Side-chain changes in a nanobody designed against a Sphingomonas monooxygenase family protein

The target is an antibiotic biosynthesis monooxygenase family protein from a Sphingomonas bacterium.

Target sequence: MSVLCTATWVIRQECADDFVTTLGGMFAETRTHDGFIGIRLLKSETAENEFILLQEWETTQHHQAYVAFRGERGDLDRLAAMTAGPTPIRYWGADPLAAA

Starting nanobody (the binder), numbered sequentially along the chain: QVQLQESGGGLVQPGGSLRLSCAASGSILYIKSMGWYRQAPGKQREQVATIIGRDKTDYADSVKGRFTISRDNAKNTVYLQMNSLKPEDTAVYYCNALFWTLEGLRVESWGQGTQVTVSS

Co-folded model of the target and the binder:
């Protein structure tokens, strides 16, 4: 039913603190969007300035509508300016090991 | 890869109408803008109409009041309704889009173009 969305961030060294502050400052508003379930930002244990953003939404369409909201505000451009490389997005759904 | 597919061009008499379509497909996360440019023989490509985000529009002065851009977000498709066509509108019309891909890239793409010819 729900989907997990992962976004992998590689952040320029000089921007790491600003990235965490900026992204964390968005979470209160993120939690108000239709279909939102949960969000976590995790720092890599093995690579400096690398993070994974984990989001759970009712559907991929809910996440896409949220992304459009952020895009129209310029927030995606603001975050992208802090990156050192691409930010791949992936959607994960059903657990193939769930009781079946 | 993201692909843009135009359709709807053709030959029309002055005063006539055409509707162009452009559908985006592929590994798309977010389309920041879609729009139309045109290039007449011997001239530089010029912006005609762009839709930015959900409903912000920008038109070239030469087409204001005659052309209307609209978007179907569910189909990742943009439309250009062209009314009151003039011979000066004769050109190849190109779809353009700026997007973020699921691979995490910000990309500009162009369609292959569709010919619009306005003549008696």
């Amino acid at each position: 039913m729900s989907v997990l969305c992962t976004a992998t961030w590689v952040i320029r060294q000089e921007c790491a603190d600003d990235f965490v502050t900026t992204l964390g400052g968005m979470f209160a508003e993120t939690r108000t969007h239709d279909g939102f379930i949960g969000i976590r930002l995790l720092k890599s244990e093995t690579a400096e300035n690398e993070f994974i953003l984990l989001q759970e939404w009712e559907t991929t369409q809910h996440h896409q509508a949220y992304v459009a909201f952020r895009g129209e505000r310029g927030d995606l451009d603001r975050l992208a300016a802090m990156t050192a490389g691409p930010t791949p997005i992936r959607y994960w759904g059903a657990d193939p090991l769930a009781a079946a | 890869q993201v692909q843009l597919q135009e359709s709807g061009g053709g030959l029309v008499q002055p005063g006539g109408s055409l509707r162009l379509s452009c559908a985006a497909s592929g590994s798309i996360l977010y389309i920041k803008s879609m729009g139309w440019y045109r290039q007449a023989p011997g001239k530089q490509r010029e912006q005609v109409a762009t839709i930015i985000g959900r409903d912000k529009t920008d038109y070239a002065d030469s087409v204001k009041g005659r052309f209307t851009i609209s978007r179907d977000n569910a189909k990742n498709t943009v439309y250009l309704q062209m009314n009151s066509l003039k011979p000066e509108d004769t050109a190849v019309y190109y779809c353009n889009a700026l997007f973020w891909t699921l691979e995490g890239l910000r990309v500009e793409s162009w369609g292959q173009g569709t010919q619009v010819t306005v003549s008696s």

All structures and outcomes here are computed predictions, and none comes from a laboratory measurement.

The first variant is L102M, in the binder's CDR3, where Leu102 lies against the target's Ile89 and shares a backbone hydrogen bond with it. Introducing the change raises predicted affinity, so this becomes the working design. Met102 keeps both interactions, reaches the target's Tyr91 and bonds through its backbone to Arg90. Next door, the binder's Glu103 gains a backbone bond with Thr87 and a salt bridge with Arg90. The flexible, unbranched methionine probably lets the loop settle closer to this target strand.

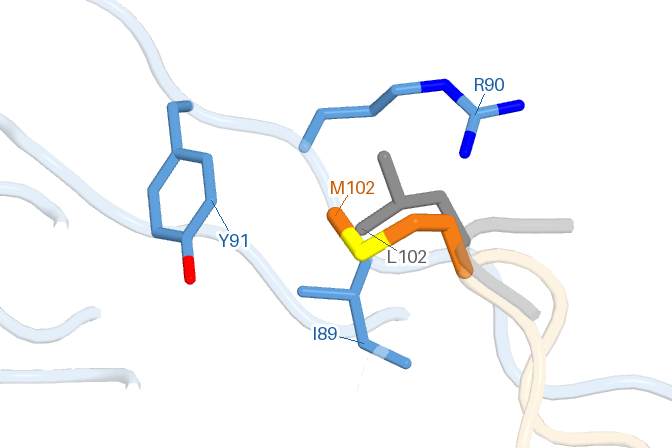
L102M beside target Ile89, Arg90 and Tyr91, with the old side chain in gray, the new one in orange and target residues in blue. Only one of the repeated predictions is pictured each time, with dashes for its possible hydrogen bonds; the text counts only contacts that most of the models share.

Y30T changes a CDR1 tyrosine that rests on the target's helical residues Ala68, Gly71 and Leu76. Predicted binding trails that of the working design. Thr30 touches Val67 and Ala68 but no longer reaches Gly71 or Leu76. Glycine and alanine leave a shallow surface that a broad ring can cover, and threonine seems too short for the job.

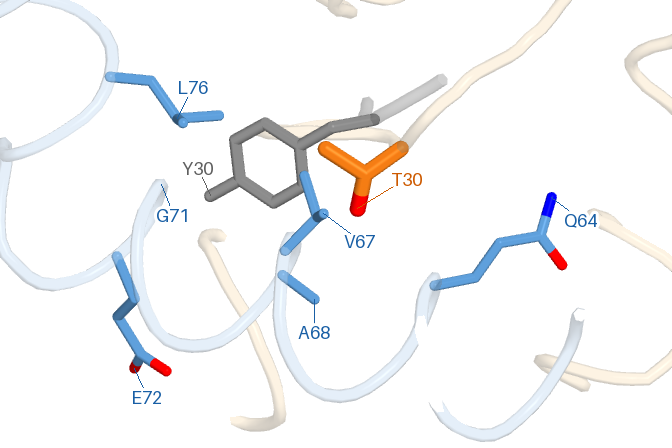
Y30T with target Val67, Ala68, Gly71, Glu72 and Leu76.

T101W replaces a CDR3 threonine that only grazes the target's Ile89. Here the change sharply lowers predicted binding. No reliable complex emerges, so there are no new contacts to read. One possibility is that the bulky indole disrupts the shape of the loop.

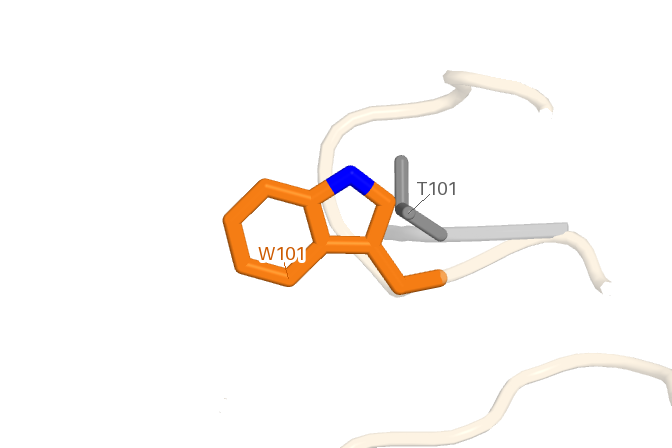
T101W, with no target residue near enough to be drawn.

In CDR2, G53N adds a side chain where the binder's glycine just brushes the target's Glu72. Introducing it reduces predicted affinity. Asn53 packs against Glu72, but the backbone of the binder's Arg54 loses its hydrogen bond to that glutamate. Glycine may supply the room or backbone geometry that this bond needs.

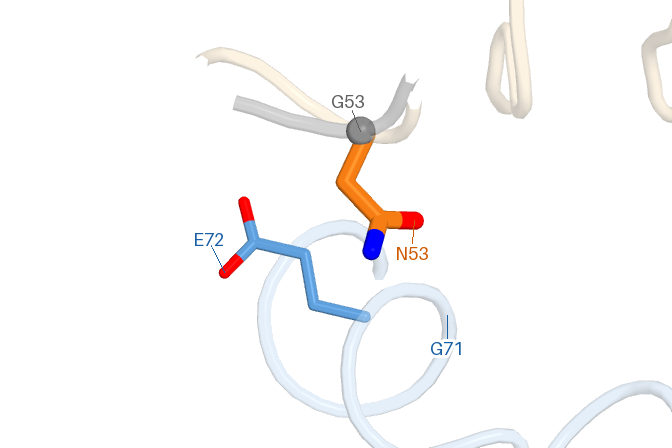
G53N with target Gly71 and Glu72.

G53L puts a hydrophobic side chain on the same glycine, at the edge of the target's Glu72. Modelled binding falls far behind that of the working design, and the binder has no dependable placement. Together with the asparagine result, this suggests little room here, especially for a greasy group beside a carboxylate.

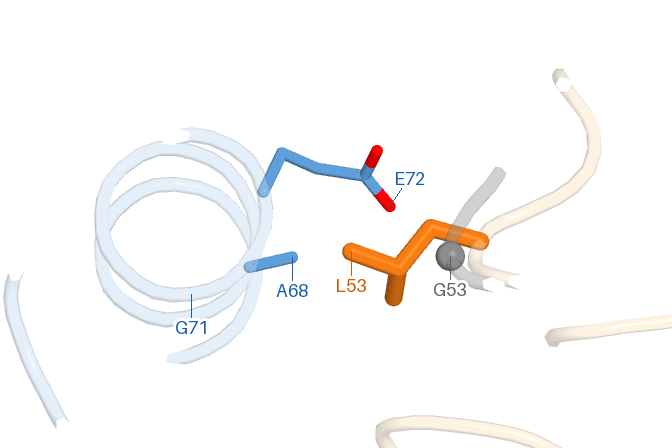
L53 of the G53L variant laid onto the earlier design's pose, with target Ala68, Gly71 and Glu72.

L29R changes the CDR1 leucine that sits against the target's Val67 and Ile89. Here predicted binding drops steeply. Arg29 keeps those contacts and adds hydrogen bonds to Thr87, including its backbone. However, the binder's Gly104 loses its own backbone bond with Thr87, and Met102 loses its bond to Arg90. The long, charged side chain probably suits this hydrophobic spot poorly and competes with CDR3.

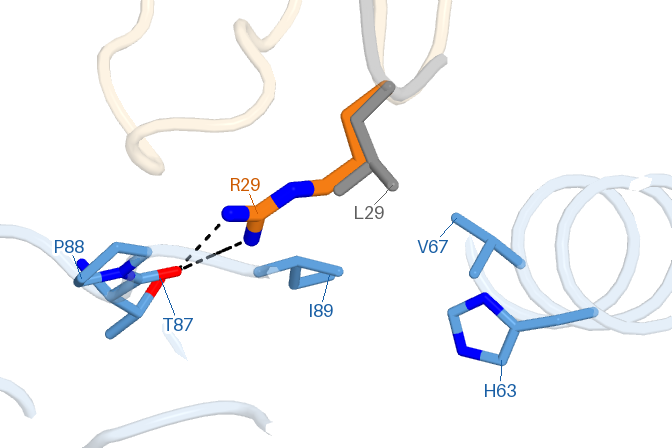
L29R with target His63, Val67, Thr87, Pro88 and Ile89.

T101S removes a methyl group from the binder threonine that skims the target's Ile89. Introducing it leaves predicted affinity about the same, and the working design keeps threonine. Ser101 is just as marginal a contact, so the methyl appears to contribute little.

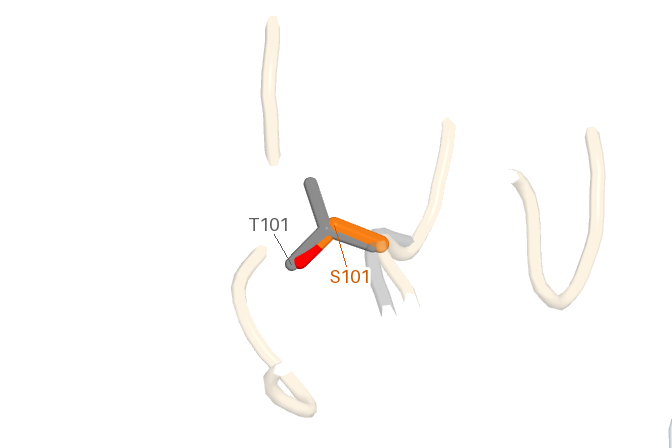
T101S, with no target residue within drawing range.

L105P alters a CDR3 leucine that leans on Pro86 in a target loop. Predicted binding is far weaker than for the working design, with no trustworthy docked structure. Proline restricts the backbone and removes its NH, so the cause may be a distorted CDR3 as much as the missing leucine.

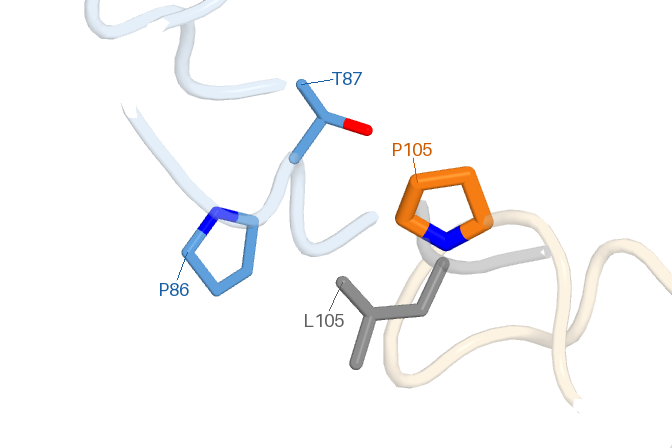
L105P with target Pro86 and Thr87.

M102W replaces the binder methionine that packs against the target's Ile89 and Tyr91 and bonds through its backbone to Ile89 and Arg90. Here the change greatly lowers predicted binding, and the complex cannot be modelled with confidence. Leucine and methionine both fit, so the wide, rigid indole is probably too much for a place where the two backbones must meet.

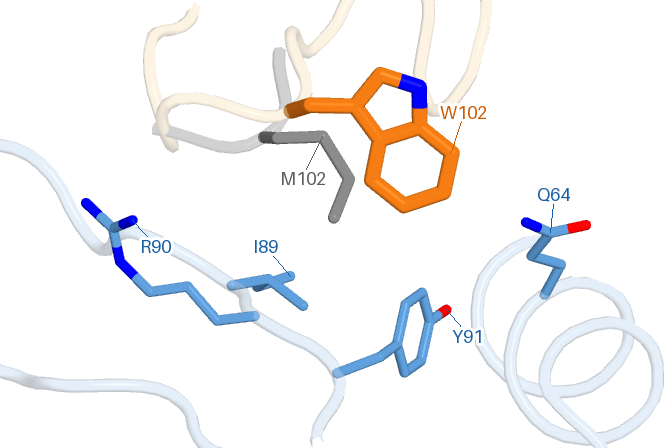
M102W with target Gln64, Ile89, Arg90 and Tyr91.

E103S shortens the CDR3 glutamate that has a backbone bond with the target's Thr87 and a salt bridge with Arg90. Introducing it lowers predicted affinity. Ser103 makes neither interaction and only brushes Pro86, Thr87 and Pro88, while the binder's Met102 loses its bond to Arg90. The loop seems to loosen, though this variant alone cannot show which loss matters most.

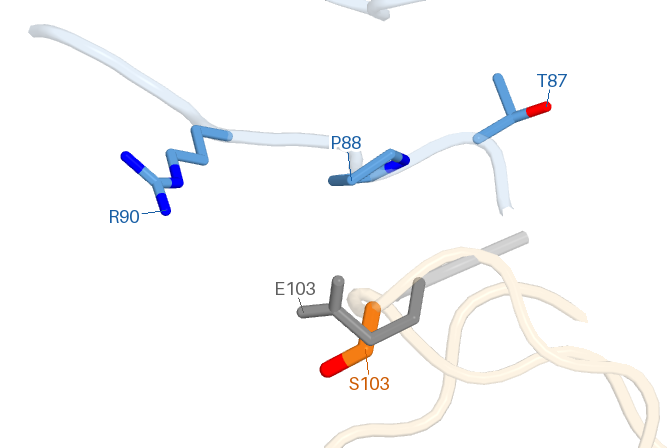
E103S with target Thr87, Pro88 and Arg90.

L29Y puts an aromatic ring in place of the binder leucine on the target's Val67 and Ile89. Modelled binding falls short of the working design's. Tyr29 keeps both contacts and adds His63, but the binder's Glu103 and Gly104 lose their backbone bonds with Thr87. As with arginine, a larger residue here appears to gain local contact at the expense of CDR3.

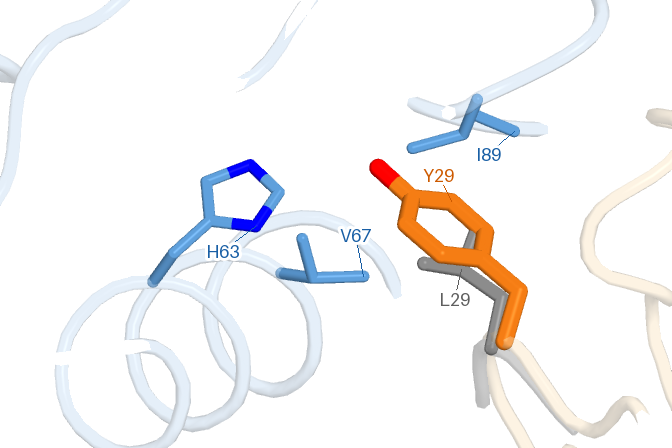
L29Y with target His63, Val67 and Ile89.

E103N swaps in a neutral amide for the binder glutamate that links to the target's Thr87 and Arg90. Here predicted binding holds steady, and glutamate stays in the working design. Asn103 gives up the salt bridge but keeps the backbone bond with Thr87. Since serine loses both and fares worse, the backbone bond looks more important than the charge.

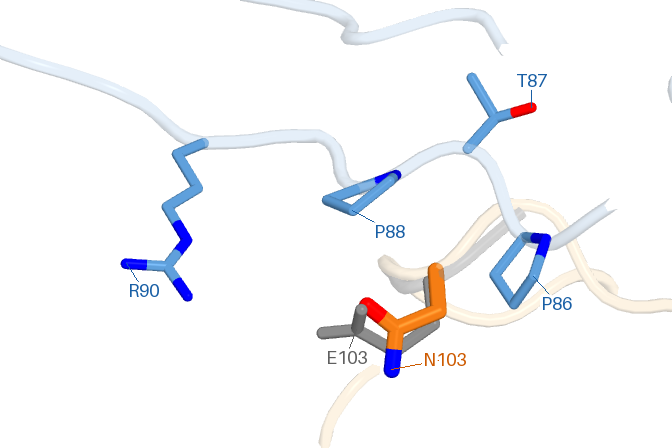
E103N with target Pro86, Thr87, Pro88 and Arg90.

W100Y changes the CDR3 tryptophan that covers the target's helical residues Leu76, Asp77 and Ala80. Introducing it increases predicted affinity, and it joins Met102 in the working design. Tyr100 covers the same residues and adds a hydrogen bond to Asp77. Tyrosine likely suits this mixed surface, with a ring for the hydrophobic part and a hydroxyl for the carboxylate.

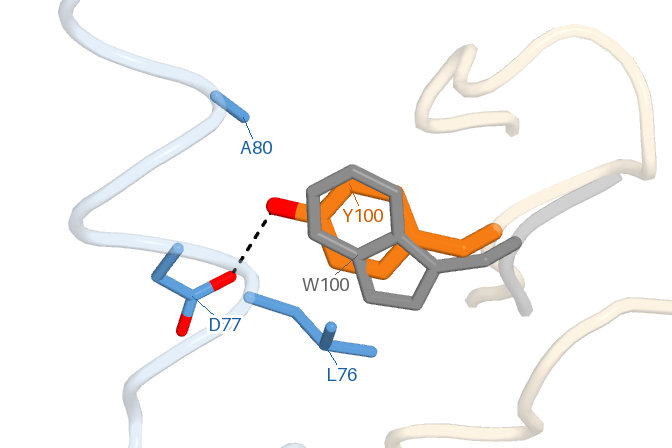
W100Y with target Leu76, Asp77 and Ala80.

E103D shortens the binder glutamate, which now touches the target's Pro88 as well as bonding to Thr87 and Arg90. Predicted binding resembles that of the working design, so the change is not carried forward. Asp103 loses the Pro88 packing but retains the salt bridge and the Thr87 backbone bond. This fits the idea that side chains are interchangeable here as long as that backbone bond survives.

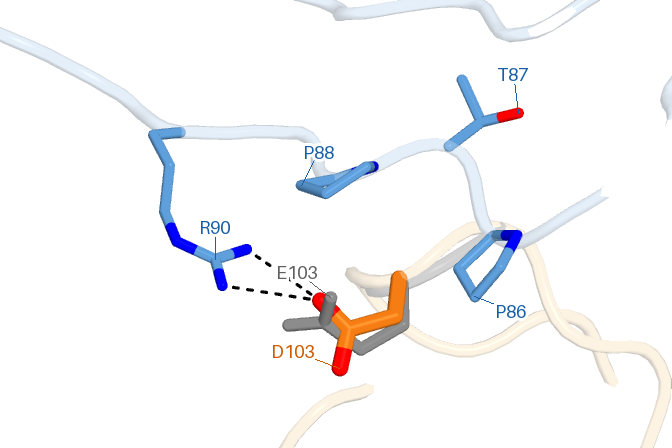
E103D with target Pro86, Thr87, Pro88 and Arg90.

Y30W enlarges the binder ring that lies on the target's Ala68, Gly71 and Leu76 and, in the current working design, hydrogen bonds to Glu72. Here modelled binding is essentially unchanged, and tyrosine stays. Trp30 covers the same patch without the Glu72 bond, and the binder's Tyr100 stops packing against Asp77. Set beside the threonine result, this suggests that aromatic coverage is the main requirement.

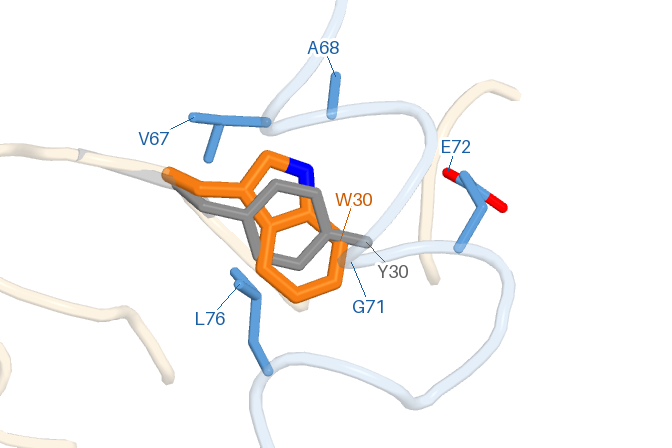
Y30W with target Val67, Ala68, Gly71, Glu72 and Leu76.

Y100N replaces the binder tyrosine that spans the target's Leu76, Asp77 and Ala80 and bonds to Asp77. Introducing it cuts predicted affinity heavily, leaving no credible binding arrangement. Asparagine can donate a hydrogen bond, but it lacks the reach and hydrophobic face of tyrosine or tryptophan, which this site probably depends on.

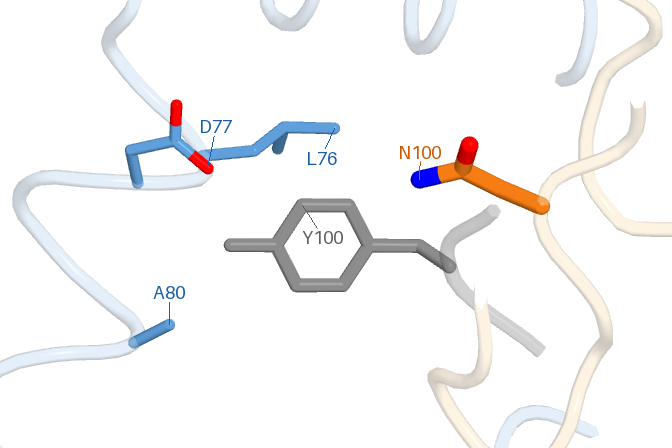
Y100N with target Leu76, Asp77 and Ala80.

L29W brings an indole to the binder position where leucine meets the target's Val67 and Ile89. Predicted binding lags behind that of the working design. Trp29 extends its packing to Leu76 and Tyr91 and hydrogen bonds to Tyr91. The binder's Tyr30 gains contact with Val67 but loses its Glu72 bond, while Tyr100 comes off Asp77 and Met102 stops packing against Ile89. Again, extra bulk at 29 seems to displace useful neighbors.

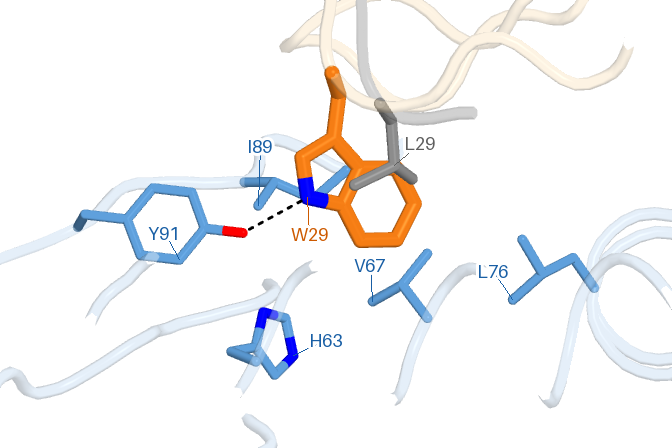
L29W with target His63, Val67, Leu76, Ile89 and Tyr91.

G104L adds a side chain to a CDR3 glycine whose contact is a backbone hydrogen bond with the target's Thr87. Here the change raises predicted binding, and it enters the working design. Leu104 packs against Trp9, Leu76, Ala80 and Thr87. The glycine's backbone bond goes, as do the links from the binder's Met102 and Glu103 to Arg90. Filling a largely hydrophobic recess between the target's helix and sheet probably outweighs those losses.

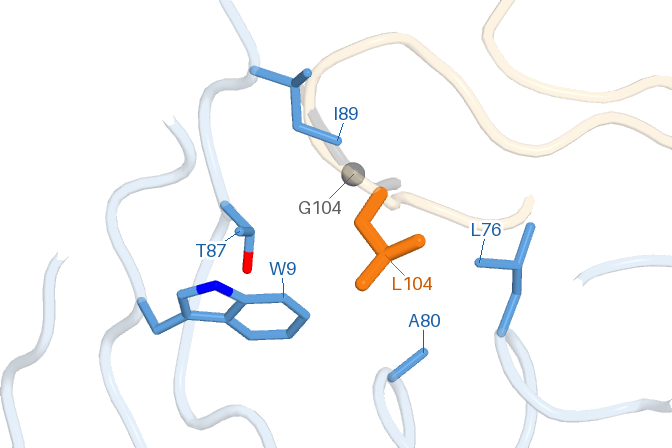
G104L with target Trp9, Leu76, Ala80, Thr87 and Ile89.

The best design overall carries W100Y, L102M and G104L, all in CDR3. It is predicted to bind far better than the starting nanobody, and its interface is modelled with confidence.

Final sequence: QVQLQESGGGLVQPGGSLRLSCAASGSILYIKSMGWYRQAPGKQREQVATIIGRDKTDYADSVKGRFTISRDNAKNTVYLQMNSLKPEDTAVYYCNALFYTMELLRVESWGQGTQVTVSS

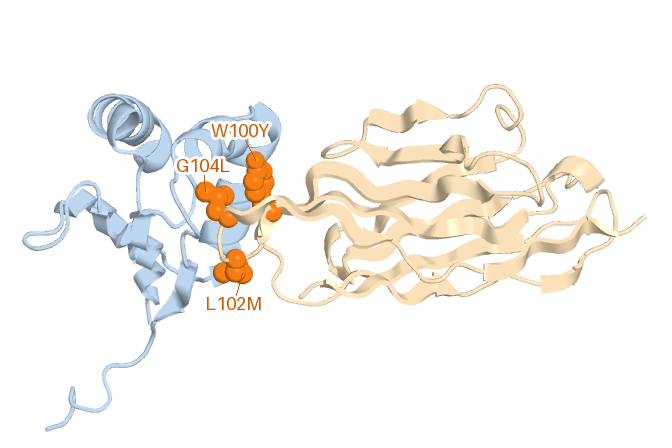
The whole final complex, with the target in pale blue, the binder in pale orange and side chains that differ from the start as orange spheres.

On the target's helical face, the predictions favor aromatic rings at binder positions 30 and 100. Tyrosine or tryptophan at 30 covers Ala68, Gly71 and Leu76, while tyrosine does best at 100, where it combines packing with a hydrogen bond to Asp77. The binder's Lys32 also forms a salt bridge with Asp77, and the backbone of Arg54 bonds to Glu72, though neither position was varied.

Toward the target's sheet, they favor medium-sized aliphatic side chains: leucine at 29 against Val67 and Ile89, methionine at 102 against Ile89 and Tyr91, and leucine at 104 reaching Trp9, Leu76 and Ala80. The backbone bonds from binder 102 to Ile89 and from 103 to Thr87 look worth preserving. Glutamate, aspartate or asparagine serves at 103, and the salt bridge to Arg90 appears dispensable. Glycine is preferred at 53, and threonine or serine suffices at 101.

The predictions disfavor small polar replacements for the rings at 30 and 100, larger or charged residues at 29, added side chains at 53, tryptophan at 101 or 102, serine at 103 and proline at 105. Extra contact is favored where it fills open hydrophobic space while leaving the neighboring side chains packed and the backbone of 102 and 103 paired with the target.